# Nanobody design against TREM2

The target is human triggering receptor expressed on myeloid cells 2 (TREM2): TGHNTTVFQGVAGQSLQVSCPYDSMKHWGRRKAWCRQLGEKGPCQRVVSTHNLWLLSFLRRWNGSTAITDDTLGGTLTITLRNLQPHDAGLYQCQSLHGSEADTLRKVLVEVLADPLGTKHHHHHH

The starting nanobody, numbered sequentially like the target: QVQLVESGGGLVQAGGSLRLSCAASGFTFSLGDFWWYRQAPGKEREWVAAIEKGGGKTWYADSVKGRFTISRDNAKNTVYLQMNSLKPEDTAVYYCNVNYDDEYDDNGNYWGQGTQVTVSA

This is the structural model for those sequences.
């Protein structure tokens, strides 16, 4: 599991975009989800999923500051984490859903870097 | 509208027990996967326990295994967290969270307001 994990780094307070490519024909007609992996062997808690009607998967769906949209013809699932916060850091999965089961499309490690402009702004206010 | 209301928190001495409740409304309870999280002062929120719909599978964070038990009562639309052998490091606000998959709206992740648990030495 470790060497299949893709790292995405973002800066606190900014947006981070995560892409998860997949074989569009293999996953044809399947909804997608973004979930947070809890513990190494624990469950993956769903954060957001694509529209219930598959033909509308291109519509952006939100849960809080996290959005998901699926380019089903091109085979790319896109996650947007807006206003990234330290607590957003962690291990996630992009998933393809079929029935009650989920296939992992990509394992993602999100890293959140401190905002250097916030610290520098305080120094410049002399 | 989906509502989760936690209760059962309080002040307890180390080694003691508390039972937290999470009363749920506004959705079909049996379709929900439920999660307990906690947040101590100055720390990031952390996952504690989970229970799948259907009343089957449960999971626990390593820090609480063997001491905490999550359960659900579908007749009362309530999820419980039984906390035994409490330690000062268990002091936190405990939050209930539900994921559910509604055919019409699957934004599907809702939080309660939390209940304070304080464990004194």
């Amino acid at each position: 599991t470790g060497h299949n994990t893709t790292v995405f780094q973002g800066v606190a307070g900014q947006s981070l975009q995560v892409s998860c490519p997949y074989d569009s024909m293999k996953h044809w007609g399947r909804r997608k989800a973004w979930c947070r992996q809890l513990g190494e062997k624990g469950p993956c808690q769903r954060v957001v999923s694509t529209h219930n009607l598959w033909l509308l998967s291109f519509l952006r769906r939100w849960n809080g500051s996290t959005a998901i949209t699926d380019d089903t013809l091109g085979g790319t699932l896109t996650i947007t984490l807006r206003n990234l916060q330290p607590h957003d850091a962690g291990l996630y999965q992009c998933q393809s859903l079929h029935g009650s089961e989920a296939d992992t499309l990509r394992k993602v490690l999100v890293e959140v870097l401190a905002d250097p402009l916030g610290t520098k702004h305080h120094h410049h206010h002399h | 509208q989906v509502q989760l209301v936690e209760s059962g928190g309080g002040l307890v001495q180390a080694g003691g027990s508390l039972r937290l409740s999470c009363a749920a409304s506004g959705f079909t309870f049996s379709l929900g996967d439920f999660w307990w999280y906690r947040q101590a002062p100055g720390k990031e929120r952390e996952w504690v326990a989970a229970i799948e719909k259907g009343g089957g599978k449960t999971w626990y964070a390593d820090s609480v295994k063997g001491r905490f038990t999550i359960s659900r009562d579908n007749a009362k639309n309530t999820v419980y967290l039984q906390m035994n052998s409490l330690k000062p490091e268990d002091t936190a606000v405990y939050y209930c969270n539900v994921n559910y998959d509604d055919e019409y709206d699957d934004n599907g992740n809702y939080w309660g307001q939390g209940t304070q648990v304080t464990v004194s030495a």

Every structure and binding effect here is computed, not measured.

## CDR3 and CDR2

Round 1: what does N99I do to the binder, whose N99 hydrogen-bonds to the backbone of target R46?

Prediction: The change is predicted to be damaging and is dropped. I99 rests against target Q45, but isoleucine's side chain cannot hydrogen-bond. Binder E103 also loses its backbone bond to target N52, and both losses may matter.

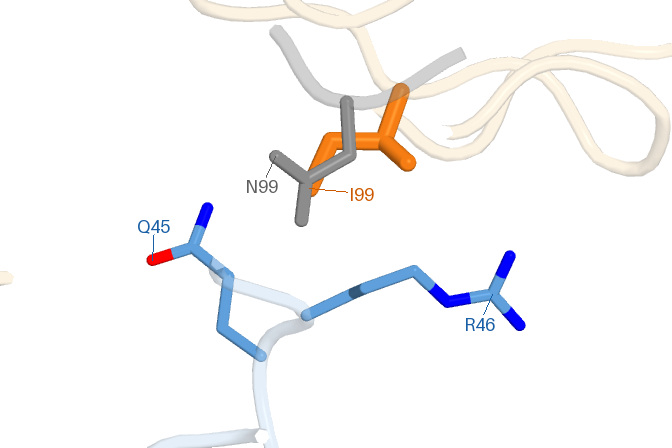
N99I beside target Q45 and R46, with the old side chain gray, the new one orange and target residues blue. Each close-up shows one of several predicted models, with close polar atoms joined by dashes; the text goes by what most predictions agree on, which may be fewer bonds.

Round 2: how does N99E fare in place of that same backbone bond?

Prediction: Predicted binding is weaker, so N99 stays. E99 lies against target R46 and forms a salt bridge with it, which apparently does not make up for the lost bond.

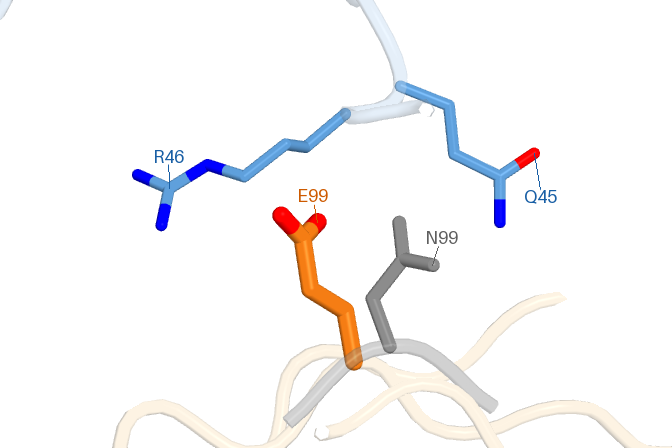
N99E with target Q45 and R46.

Round 3: does E52M matter, when binder E52 in CDR2 has no steady contact with the target?

Prediction: This variant is more likely to bind, by the model, and becomes the best design so far. M52 makes no steady contact here either, so the contacts leave the gain unexplained.

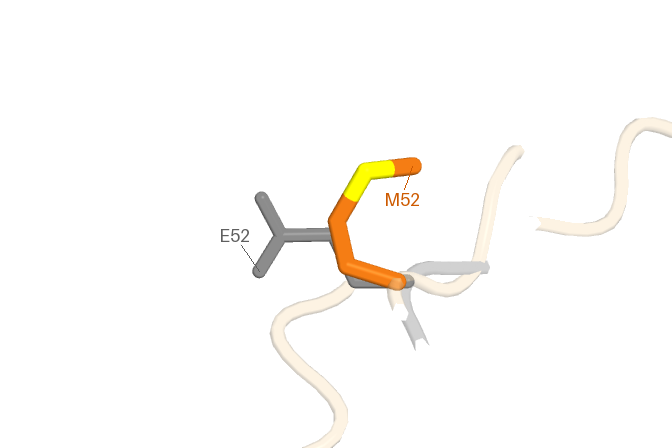
E52M, with no target residue near enough to draw.

Round 4: what about N99L+D101Q+D106K in CDR3? Binder N99 now hydrogen-bonds to target Q45, D101 forms salt bridges with target R31 and R46, and D106 pairs with target R61.

Prediction: The set is predicted to be severely damaging and is discarded. The model cannot place the binder reliably. Removing two acids and adding a lysine near three arginines is a plausible cause, though no change is tested alone.

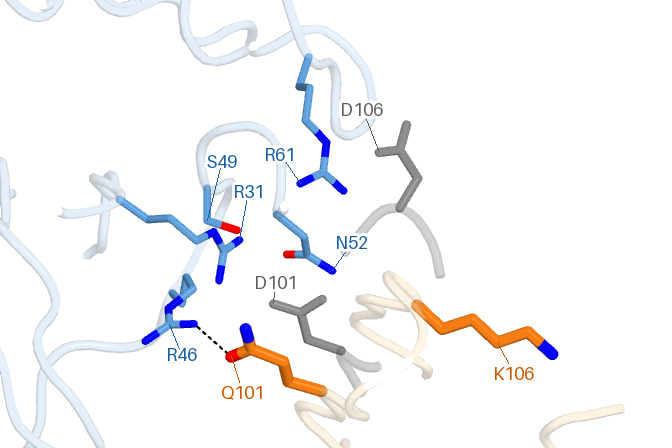
D101Q and D106K with target R31, R46, S49, N52 and R61.

## The surface around target L38 and Q45

Round 5: what follows from W35Y in CDR1, where the binder's tryptophan lies against target L38, P43 and Q45?

Prediction: Predicted binding is stronger, and Y35 joins M52 in the best design so far. Tyrosine keeps the contacts with L38 and Q45 but gives up P43. Its smaller ring may fit this surface more comfortably.

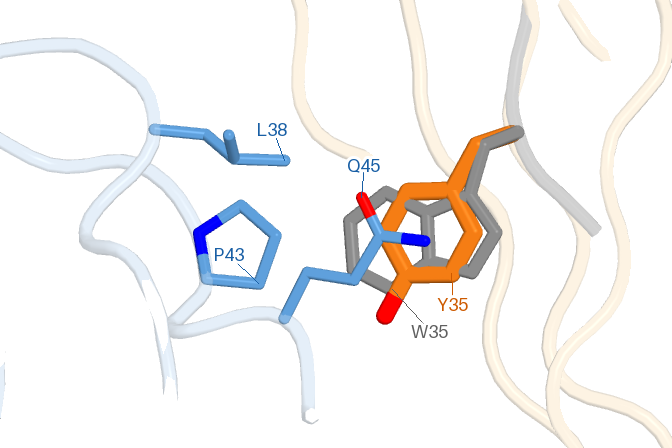
W35Y with target L38, P43 and Q45.

Round 6: how does Y35L+N99S+D101S compare? Binder Y35 touches target L38 and Q45, N99 bonds to Q45, and D101 pairs with target R31 and R46.

Prediction: The model finds this variant far less likely to bind, and it is set aside. L35 and S99 keep their predecessors' partners, while S101 only grazes target S49. The missing salt bridges, the missing ring or both could be responsible.

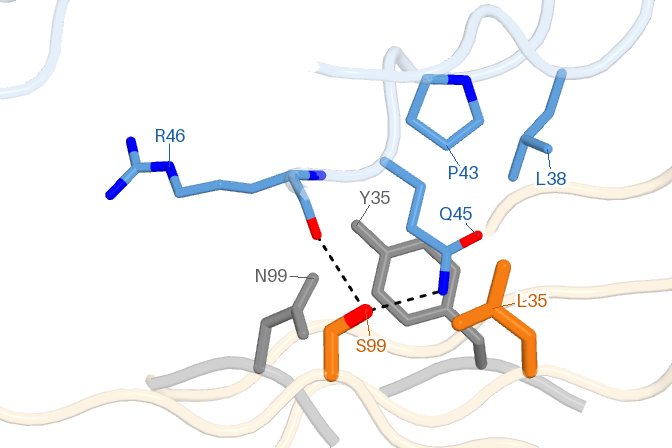
Y35L and N99S with target L38, P43, Q45 and R46.

Round 7: what does N99I do with M52 and Y35 present and binder N99 bonded to target Q45?

Prediction: It is predicted to be tolerated, with no clear gain, and is not kept. I99 trades the hydrogen bond for packing against target Q45 and R46, while binder D106 stops packing against target R61. The contrast with round 1 suggests that this position's preference depends on the rest of the binder.

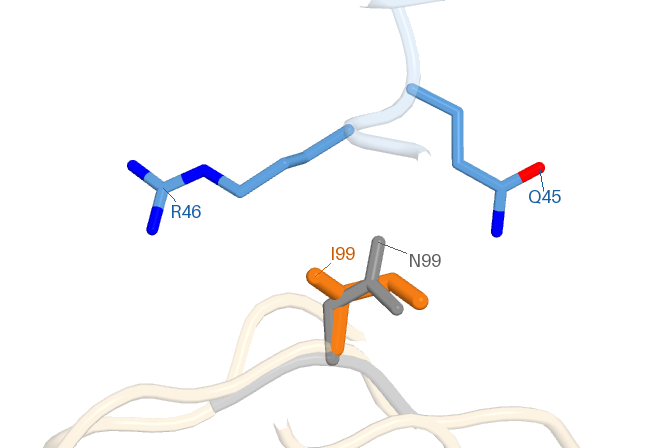
N99I with target Q45 and R46.

Round 8: what happens with Y35S, which replaces the binder's ring against target L38 and Q45?

Prediction: Predicted binding is much weaker, so Y35 remains. S35 hydrogen-bonds to Q45 but does not reach L38, and binder D106 again loses its packing on target R61. A small polar group probably leaves too much surface uncovered.

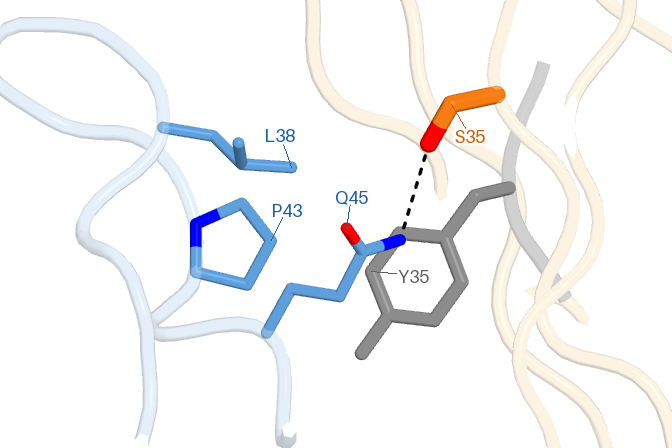
Y35S with target L38, P43 and Q45.

Round 9: and Y35L alone, at the same contact with target L38 and Q45?

Prediction: Leucine is predicted to be highly damaging and is rejected. It touches only Q45. Binder N99 switches its bond to the backbone of target R46, M52 meets target P43, and D106 no longer packs on target R61. Hydrophobicity without a flat ring seems insufficient, and this change could account for much of round 6's loss.

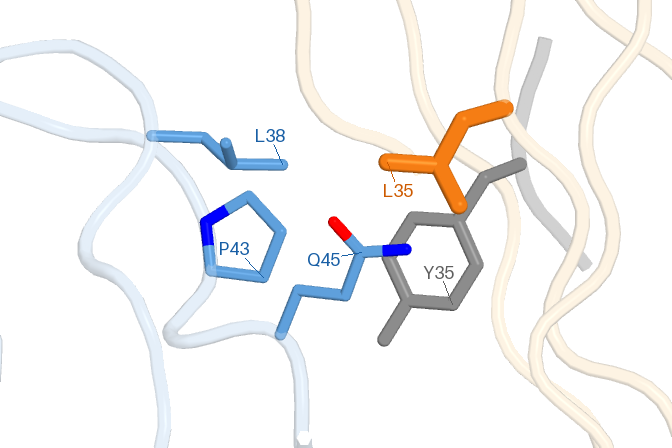
Y35L with target L38, P43 and Q45.

## CDR3 along target R46 to N63

Round 10: what is the effect of N99I+N107Q+N109D? Binder N99 bonds to target Q45, and N109 just brushes target N63. Binder N107 touches target V48 and bonds to the backbone of target S49 and W62.

Prediction: The combination is predicted to be advantageous and becomes the best design so far. I99 sits against target Q45 and R46, and D109 hydrogen-bonds to N63. Q107 keeps V48 and S49, loses the W62 bond, and adds packing on target R61 and a backbone bond to R46.

Binder Y100 also gains a backbone bond to R46. Binder D106 gains bonds to target R31 and N52 but stops packing on R61, and D101 loses its R46 salt bridge. The richer hydrogen bonding may explain the gain. N99I alone was neutral, but the three contributions cannot be separated.

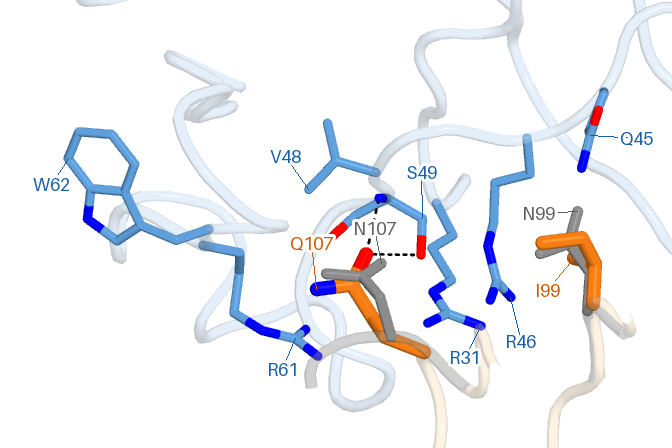
N107Q and N99I with target R31, Q45, R46, V48, S49, R61 and W62.

## CDR1 and CDR3 around target Q45

Round 11: how does Y35R+I99P+D109G perform? Binder Y35 covers target L38 and Q45, I99 touches target Q45 and R46, and D109 bonds to target N63.

Prediction: Far less likely to bind, by the model, this variant is dropped. No reliable complex emerges. Arginine replaces the ring with a charge, proline restricts the backbone and glycine has no side chain to bond with, so any of them might contribute.

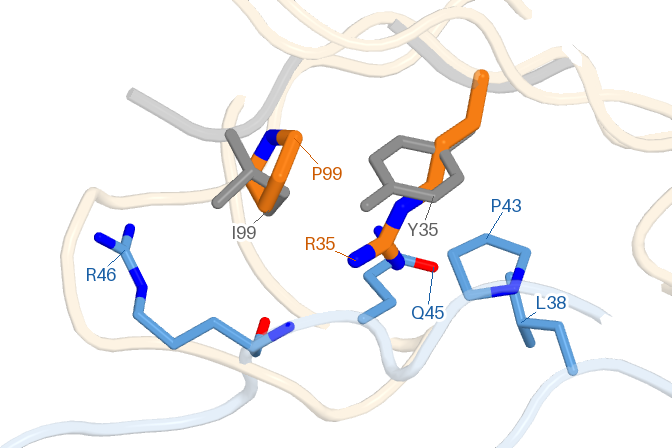
Y35R and I99P laid onto the earlier design's pose, with target L38, P43, Q45 and R46.

Round 12: what does Y35N make of the binder's contact with target L38 and Q45?

Prediction: Predicted binding falls sharply, and tyrosine stays. N35 hydrogen-bonds to Q45, but the binder shifts. Its Y37 and N97 lose their bonds to Q45, its W47 leaves target P43, and its D62 nears the like-charged target E40. New contacts with target R61 and N63 evidently do not compensate. The ring may help hold its neighbors in position.

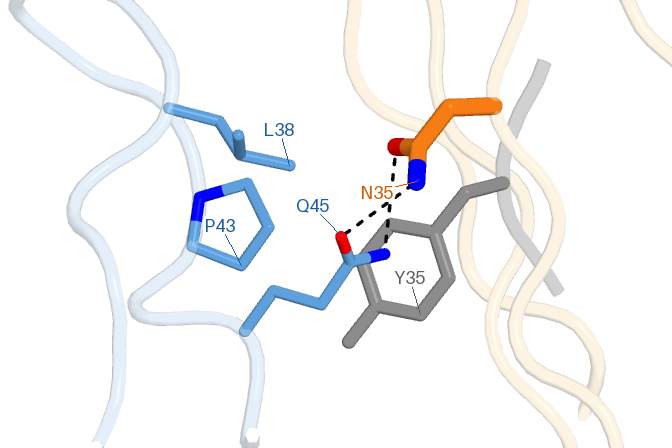
Y35N with target L38, P43 and Q45.

Round 13: what comes of Y35R+D101E+G108A? Binder Y35 lies on target L38 and Q45, D101 pairs with target R31, and the G108 backbone bonds to target R46.

Prediction: These changes are predicted to be very damaging together and are not kept. The model settles on no dependable pose. Y35R, shared with round 11, is a suspect but is never tried alone.

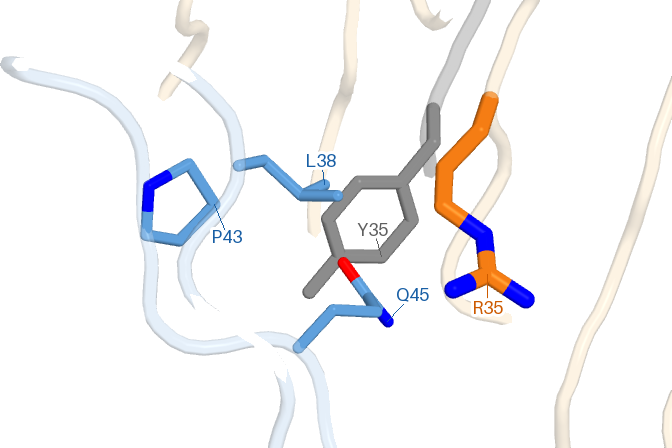
Y35R with target L38, P43 and Q45.

Round 14: how does Y35D fare where the binder's ring meets target L38 and Q45?

Prediction: The variant is much less likely to bind, by the model, and is discarded. Its placement on the target is uncertain. A short, charged side chain is presumably a poor partner for the nonpolar L38.

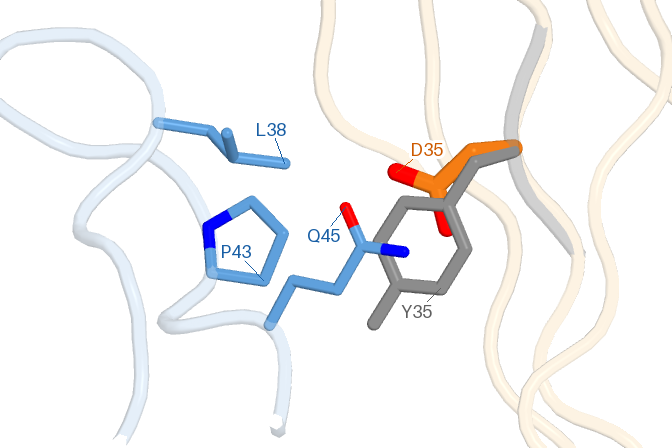
Y35D laid onto the earlier design's pose, with target L38, P43 and Q45.

Round 15: what does N97Y do in CDR3, where binder N97 hydrogen-bonds to target Q45?

Prediction: Predicted binding is far weaker, so N97 is retained. Y97 touches Q45 without bonding to it. Binder Y100 loses its bond to target R46, D106 loses its links to target R31, and binder K53 approaches the like-charged R46. Although binder D101 regains its R46 salt bridge and D102 bonds to target N52, the bulky ring probably displaces the loop unfavorably.

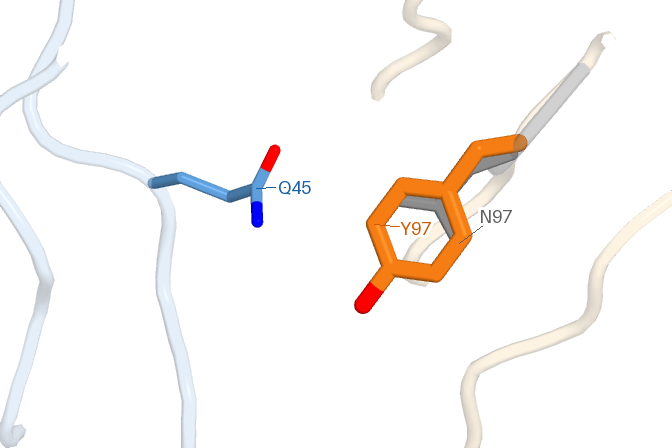
N97Y with target Q45.

## What the target wants

The best design overall comes from round 10 and carries W35Y+E52M+N99I+N107Q+N109D. Its predicted binding is much stronger than the starting design's, and its interface is modelled with confidence.

Final sequence: QVQLVESGGGLVQAGGSLRLSCAASGFTFSLGDFYWYRQAPGKEREWVAAIMKGGGKTWYADSVKGRFTISRDNAKNTVYLQMNSLKPEDTAVYYCNVIYDDEYDDQGDYWGQGTQVTVSA

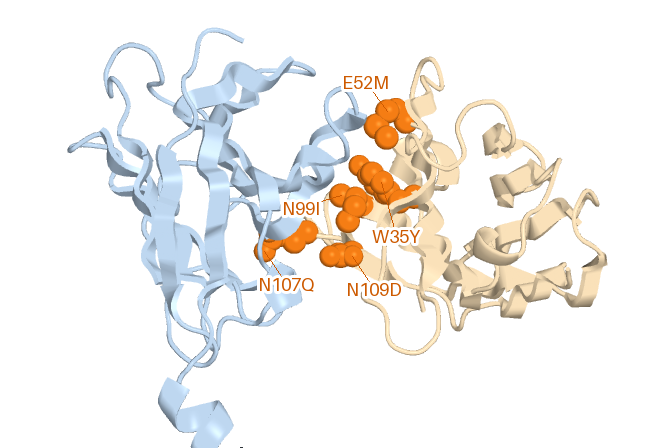
The final complex, with the target pale blue, the binder pale orange and side chains that differ from the start as orange spheres.

The predictions favor an aromatic ring at binder position 35, tyrosine over tryptophan, against target L38 and Q45. Binder W47, W59 and M52 add nonpolar cover around target P43. Target Q45 takes hydrogen bonds from binder Y37 and N97, and the compact amide at 97 is preferred to a ring.

In CDR3, the favored design pairs the acids D101 and D106 with target R31, with D106 also reaching target R61. The backbones of binder Y100, Q107 and G108 bond to target R46. The trio I99, Q107 and D109 is supported as a group, spanning target Q45, R46, V48 and N63.

The predictions argue against leucine, serine, asparagine or aspartate at binder position 35, tyrosine at 97 and glutamate at 99. Arginine at 35 and removal of the acids at 101 and 106 also look risky, though that evidence comes only from combined changes.